# Shaping a minibinder against the thioesterase THEM4

A tryptophan, with its broad indole ring, sits in a short helix near the N-terminus of the Gordonia acyl-coenzyme A thioesterase THEM4, the target in these trials.

Target sequence: MTAVAPESTDTETLTWNDAFGPTTAADDPFADLTRAVSELQEAFTRCRPDRHSALDAAAQLRRVTKQLRAQEVSEDDQLAGRLWSRPGRGQTMAPALTIDEVTDEHAVGRVTVGRFHSGRYALNGGVTPLIFDEILSRLGNSGGRAWGRTASLTVDYRSPAPLHVELTVTADVVGHDGRKRYLRGAITHADVLIAQAHGLWIATRPEYLCAPTDLIDEGGHA

The starting 85-residue minibinder: LSFFLRLPVLQVNSRANKLMKRPADDVTDEDFAKLFEFDEDDGLSKDDYKKIRQAVKDIIKREKSQFSPEQQKILDKLSDYLDRV

Here is the predicted structure of the unmutated complex.
Amino acid sequence: MTAVAPESTDTETLTWNDAFGPTTAADDPFADLTRAVSELQEAFTRCRPDRHSALDAAAQLRRVTKQLRAQEVSEDDQLAGRLWSRPGRGQTMAPALTIDEVTDEHAVGRVTVGRFHSGRYALNGGVTPLIFDEILSRLGNSGGRAWGRTASLTVDYRSPAPLHVELTVTADVVGHDGRKRYLRGAITHADVLIAQAHGLWIATRPEYLCAPTDLIDEGGHA
Amino acid sequence: LSFFLRLPVLQVNSRANKLMKRPADDVTDEDFAKLFEFDEDDGLSKDDYKKIRQAVKDIIKREKSQFSPEQQKILDKLSDYLDRV
């Protein structure tokens, strides 16, 4: 019996503009696996199983783990967290963010939070920064900007984020000063401000101090 | 191309879009070098950089015809730059 190796799909061929636009739904087996893991995490969080049910579920999960471990690859080839055109990018550590719009100066997305990502009756305060980091990174690295990384992120919590409803997530470029990019985020629901963030992203150090030009574009783009 | 390297490649392309708005004669090798500046903490090896450069060349080869003639000149210059490094 000879198993046929999986063929590469069109989703493995990069195109020029694959990662920095609105997310699109994905109809592929890994997206389905990601949803199954997310559903398991929600059910796990919500349940109070008796001894037999807990032991039986753990045994089943260990069998699934063994099957997945047989398909283990080096970190460089792993899919989780790296499917940038898909809502949630194929990961479950953070709530799956759908990006509806990314321009040079603004981004808009949507997220729904379940029990797995909650504290008590509302979004976990440690998870909120994950949502902001996602949209601020997406915006901060858009528009042909040089690569930048999170240097600081401050979150102000204004009201509890309700579970199981769609939250709006927005991000804006506030300004920049050399390599520093000042970003701002907001999470809202029904026009109520849930949380806001201020982020500092630092671009890769350019060699512009050694460059011959004395003129700087007022747009400040690298 | 490993999935780890796909985002760096797409970031090079996104950065290059700014250059694609300029006259081709104004775009220099220094501009192209900046496209590949990544943080040391990203853990990119010399071999990773070779793979990123090759992937960008491959995308250019496949998709250049969809761009304007002036943009194609920039993409040709970028591909030539990548052949030299």

All structures and binding outcomes here were computed, and none was measured. Each trial altered the template, meaning the best design so far. The first template had no reliably modelled position on the target.

## The first two helices and a binder loop

Trial 1 changed N to D at position 17, in binder helix 1, and predicted binding was reduced. The substitution turned a neutral amide into a negative charge, but neither design docked convincingly, so no contact could explain the decline.

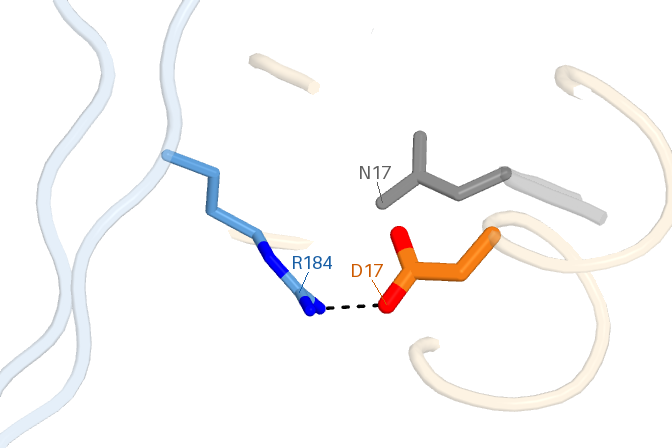
N to D at position 17 near target R184, with the old binder overlaid on the new pose, the old side chain gray, the new one orange and target residues blue. Dashes in these pictures mark polar contacts in a single prediction; the description keeps to bonds found in a majority of the models.

In trial 2, Q to T at position 11 had a negative predicted effect. Threonine is shorter than glutamine and less suited to a helix, although the placement remained too uncertain to assign a cause.

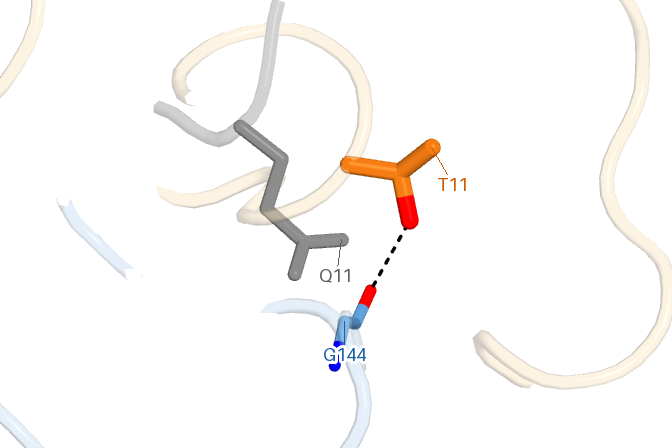
Q to T at position 11 near target G144, with the old binder overlaid on the new pose.

Trial 3 combined E to F at position 30, in helix 2, with D to S at loop position 42, and the modelled interaction got weaker. Both substitutions removed a negative charge. Their effects could not be separated, and the binder still had no settled position.

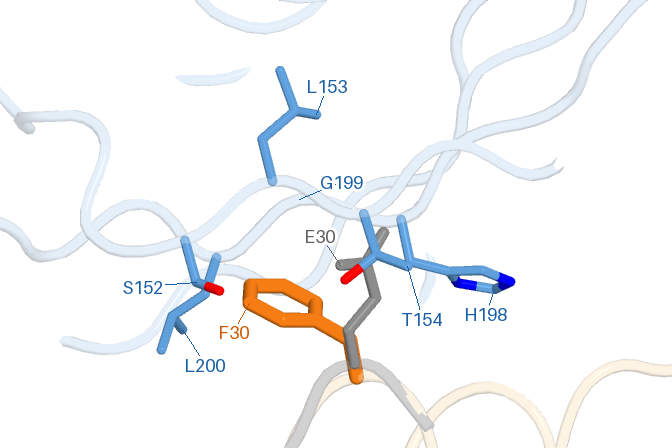
E to F at position 30 beside target S152–T154 and H198–L200, with the old binder overlaid on the new pose.

Trial 4 changed P to K at position 8, and predicted binding was improved. The binder now docked credibly, though K8 only grazed target A146. Proline cannot donate a backbone hydrogen bond, so its removal probably helped by steadying helix 1. This design became the template.

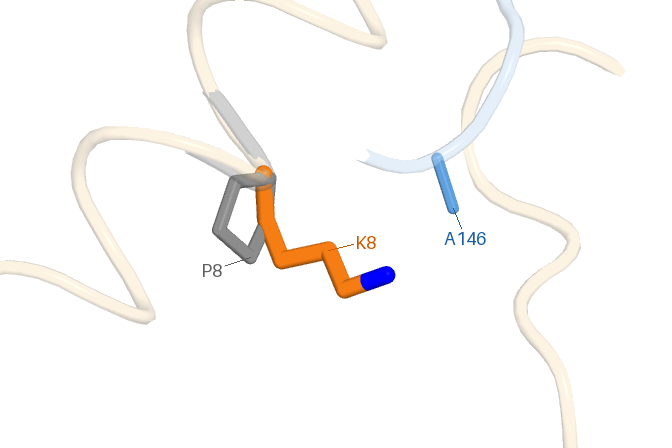
P to K at position 8 near target A146, with the old binder overlaid on the new pose.

In trial 5, R to E at position 15 was expected to reduce affinity sharply. Binder R15 had rested against target G144 and hydrogen-bonded to its backbone, whereas the glutamate variant lost any dependable placement. Arginine can donate hydrogen bonds to backbone carbonyls and glutamate cannot, a likely reason for the difference.

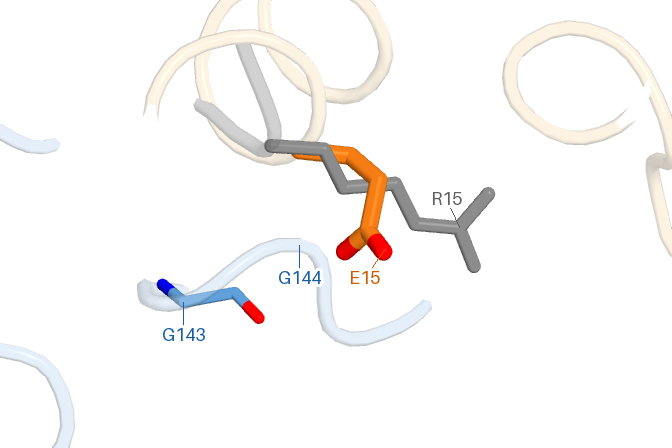
R to E at position 15 beside target G143 and G144.

## Along helix 1 and its flank

Trial 6 paired L to M at position 1 with N to L at position 13, and the modelled interaction got much stronger. Binder L1 had brushed target L14, while M1 made no lasting contact. Binder L13 lay against target W16 as asparagine had, but offered the ring a nonpolar surface.

Elsewhere, binder F3 gained packing against target R82 and W84, and binder R6 bonded to the backbone of target D76, while the salt bridge from binder D39 to target R179 disappeared. The leucine was a plausible contributor, but neither substitution was tested alone. Both entered the template.

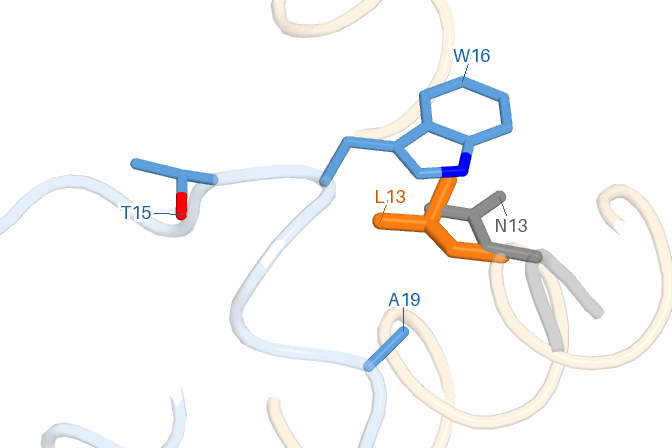
N to L at position 13 among target T15, W16 and A19.

For trial 7, L to E at position 13, the predicted effect was strongly negative. Glutamate still touched target W16, but binder F3 and L7 lost target W84, and binder L10 lost target L14. A charge against the indole may have unsettled the whole helix.

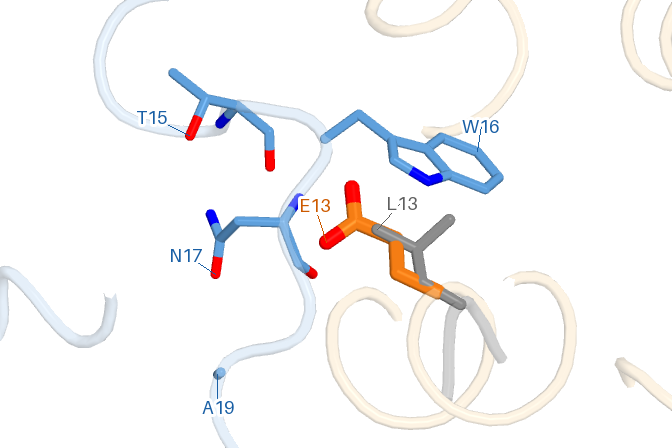
L to E at position 13 beside target T15, W16, N17 and A19.

Trial 8 changed S to I at position 14, and predicted binding was greatly reduced. Serine had hydrogen-bonded to the backbone of target G143 and G144. Isoleucine instead pressed against target A19, F20 and S142–G144, and binder M20 reached target W16. However, binder L7 lost target W84 and binder L10 lost target A19. The space apparently suited a small hydroxyl better than a bulky hydrocarbon.

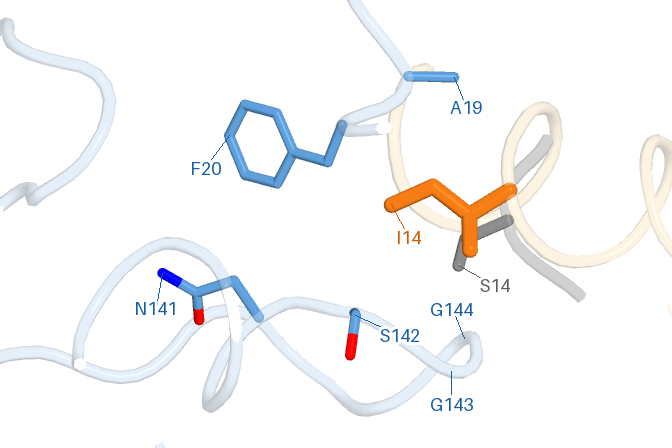
S to I at position 14 between target A19, F20 and N141–G144.

With D to E at position 42 in trial 9, predicted binding was essentially unchanged. Aspartate had only skimmed target P206, and the longer glutamate skimmed A146 as well. Acid length seemed to matter little at this edge, and the template kept D42.

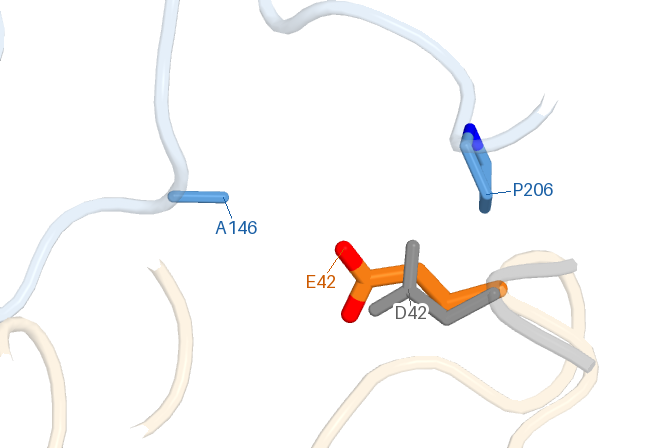
D to E at position 42 near target A146 and P206.

Trial 10, L to I at position 7, was expected to enhance affinity. Both isomers packed against target W84 and W147, but with isoleucine, binder F3 also reached W147 and binder R62 formed a salt bridge with target E12. The altered branching may have seated the helix better against the rings. I7 was carried forward.

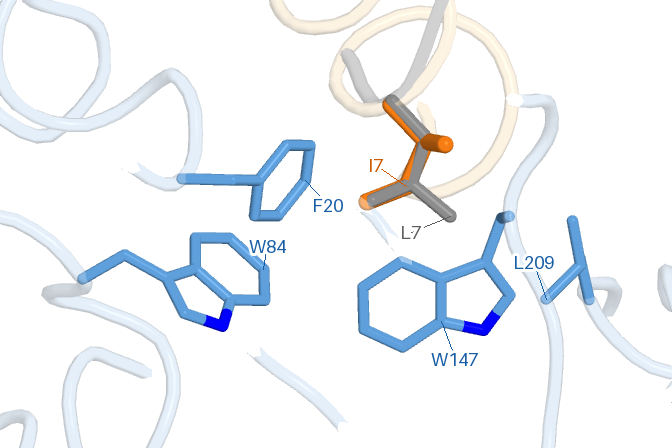
L to I at position 7 among target F20, W84, W147 and L209.

## Helices 3 and 1 at the target's N-terminal segment

Trial 11 changed E to K at position 63, in helix 3, and the modelled interaction got much weaker. Glutamate had lain against target T15 and W16, hydrogen-bonding to the W16 backbone. Lysine formed a salt bridge with target D18 instead, the binder shifted, and its F3 lost target R82, W84 and L209. The new ion pair apparently could not make up for these losses.

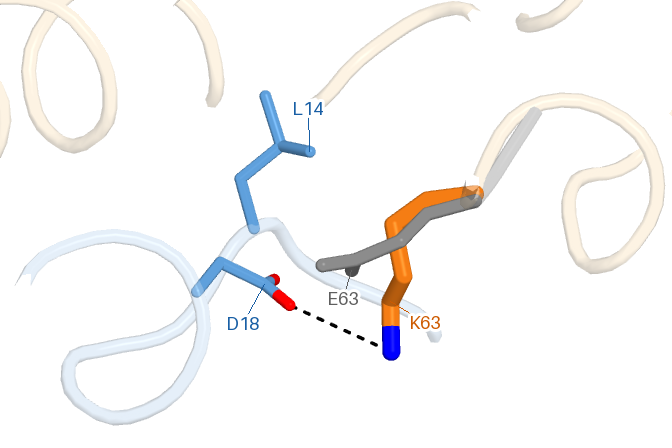
E to K at position 63 near target L14 and D18, with the old binder overlaid on the new pose.

In trial 12, L to I at position 13 had a large negative predicted effect. Packing on target W16 persisted, but binder R62 traded its salt bridge with target E12 for a hydrogen bond to the target T11 backbone. Since both isomers are nonpolar, this position probably depended on shape as well as polarity.

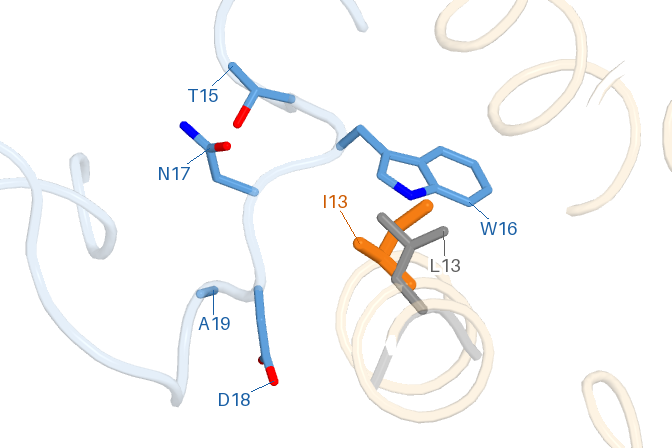
L to I at position 13 beside target T15–A19.

Predicted binding was also greatly reduced in trial 13, by E to V at position 63. Valine touched target W16 but gave up the backbone hydrogen bond and the T15 contact. Binder M1 picked up target D10, while binder R62 lost its bridge to target E12. Neither valine nor lysine has a side chain that accepts hydrogen bonds, which could explain both results.

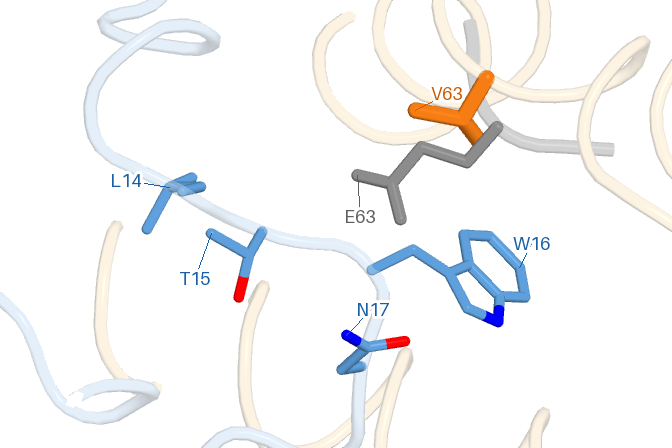
E to V at position 63 beside target L14–N17.

Trial 14, L to Y at position 10, was expected to reduce affinity substantially. Tyrosine met the same target residues as leucine: L14, D18, A19, F20 and W84. Binder R62, however, lost its packing and salt bridge with target E12. The larger ring may have displaced the target's N-terminal segment, though the local contacts did not show this.

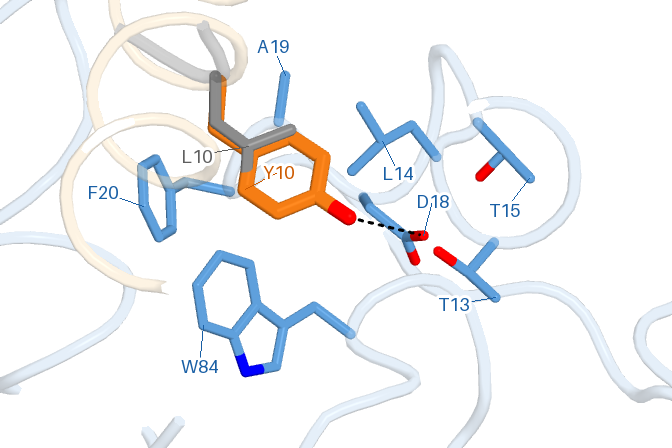
L to Y at position 10 among target L14, D18, A19, F20 and W84.

Trial 15 combined L to V at position 13 with N to W at position 17, and the predicted effect was strongly negative. Valine retained target W16 and added A19. The new tryptophan also touched W16 but lacked the hydrogen bond asparagine had made to it, and binder R62 again parted from target E12. Either substitution could have been responsible.

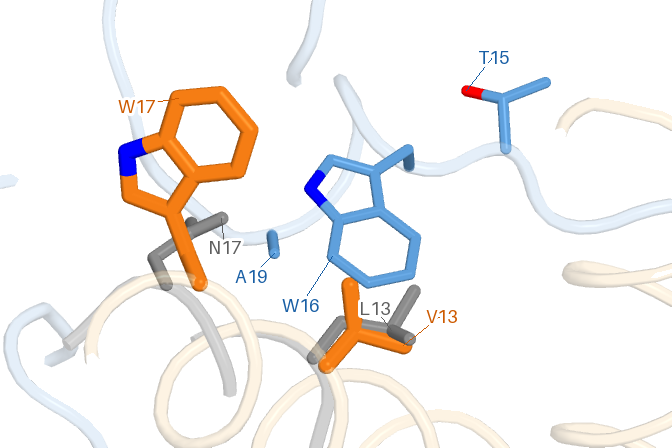
L to V at position 13 and N to W at position 17 beside target T15, W16 and A19.

## What the target wants

The best design came from trial 10 and carried M1, I7, K8 and L13. Its predicted binding was greatly improved over the start, with a confidently modelled interface.

Final sequence: MSFFLRIKVLQVLSRANKLMKRPADDVTDEDFAKLFEFDEDDGLSKDDYKKIRQAVKDIIKREKSQFSPEQQKILDKLSDYLDRV

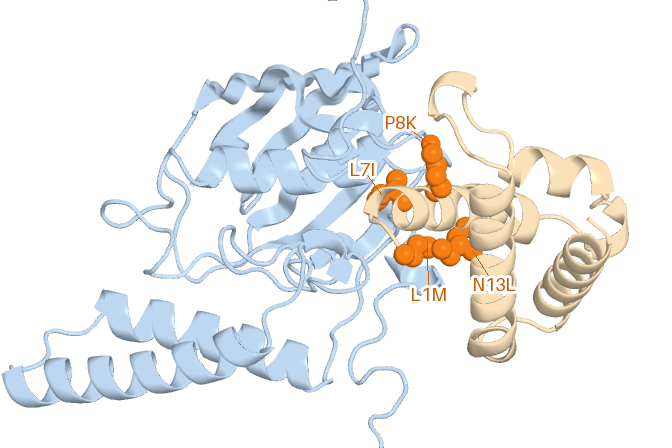
The final complex, with the target pale blue, the binder pale orange and side chains that differ from the start as orange spheres.

The predictions favored a proline-free helix 1 carrying most of the interface. Binder F3 and I7 covered target W84 and W147, binder L10 fitted among target L14, A19 and F20, and binder L13 lay against target W16. The target's G143–G144 backbone suited hydrogen bond donors: binder Q11, a small S14, and R15 and K18.

Around this core, the models favored binder N17 and E63 hydrogen-bonding to target W16. Binder R62, K18 and D39 formed salt bridges with target E12, D104 and R179 respectively, the last being present again in the final model.

The predictions argued against an acid at binder position 13 or 15, branching close to the backbone at 13, extra bulk at 10 or 14, and loss of the hydrogen bond acceptor at 63. Even the same leucine-to-isoleucine exchange was favored at position 7 and disfavored at 13, so each nonpolar position appeared to need its own shape.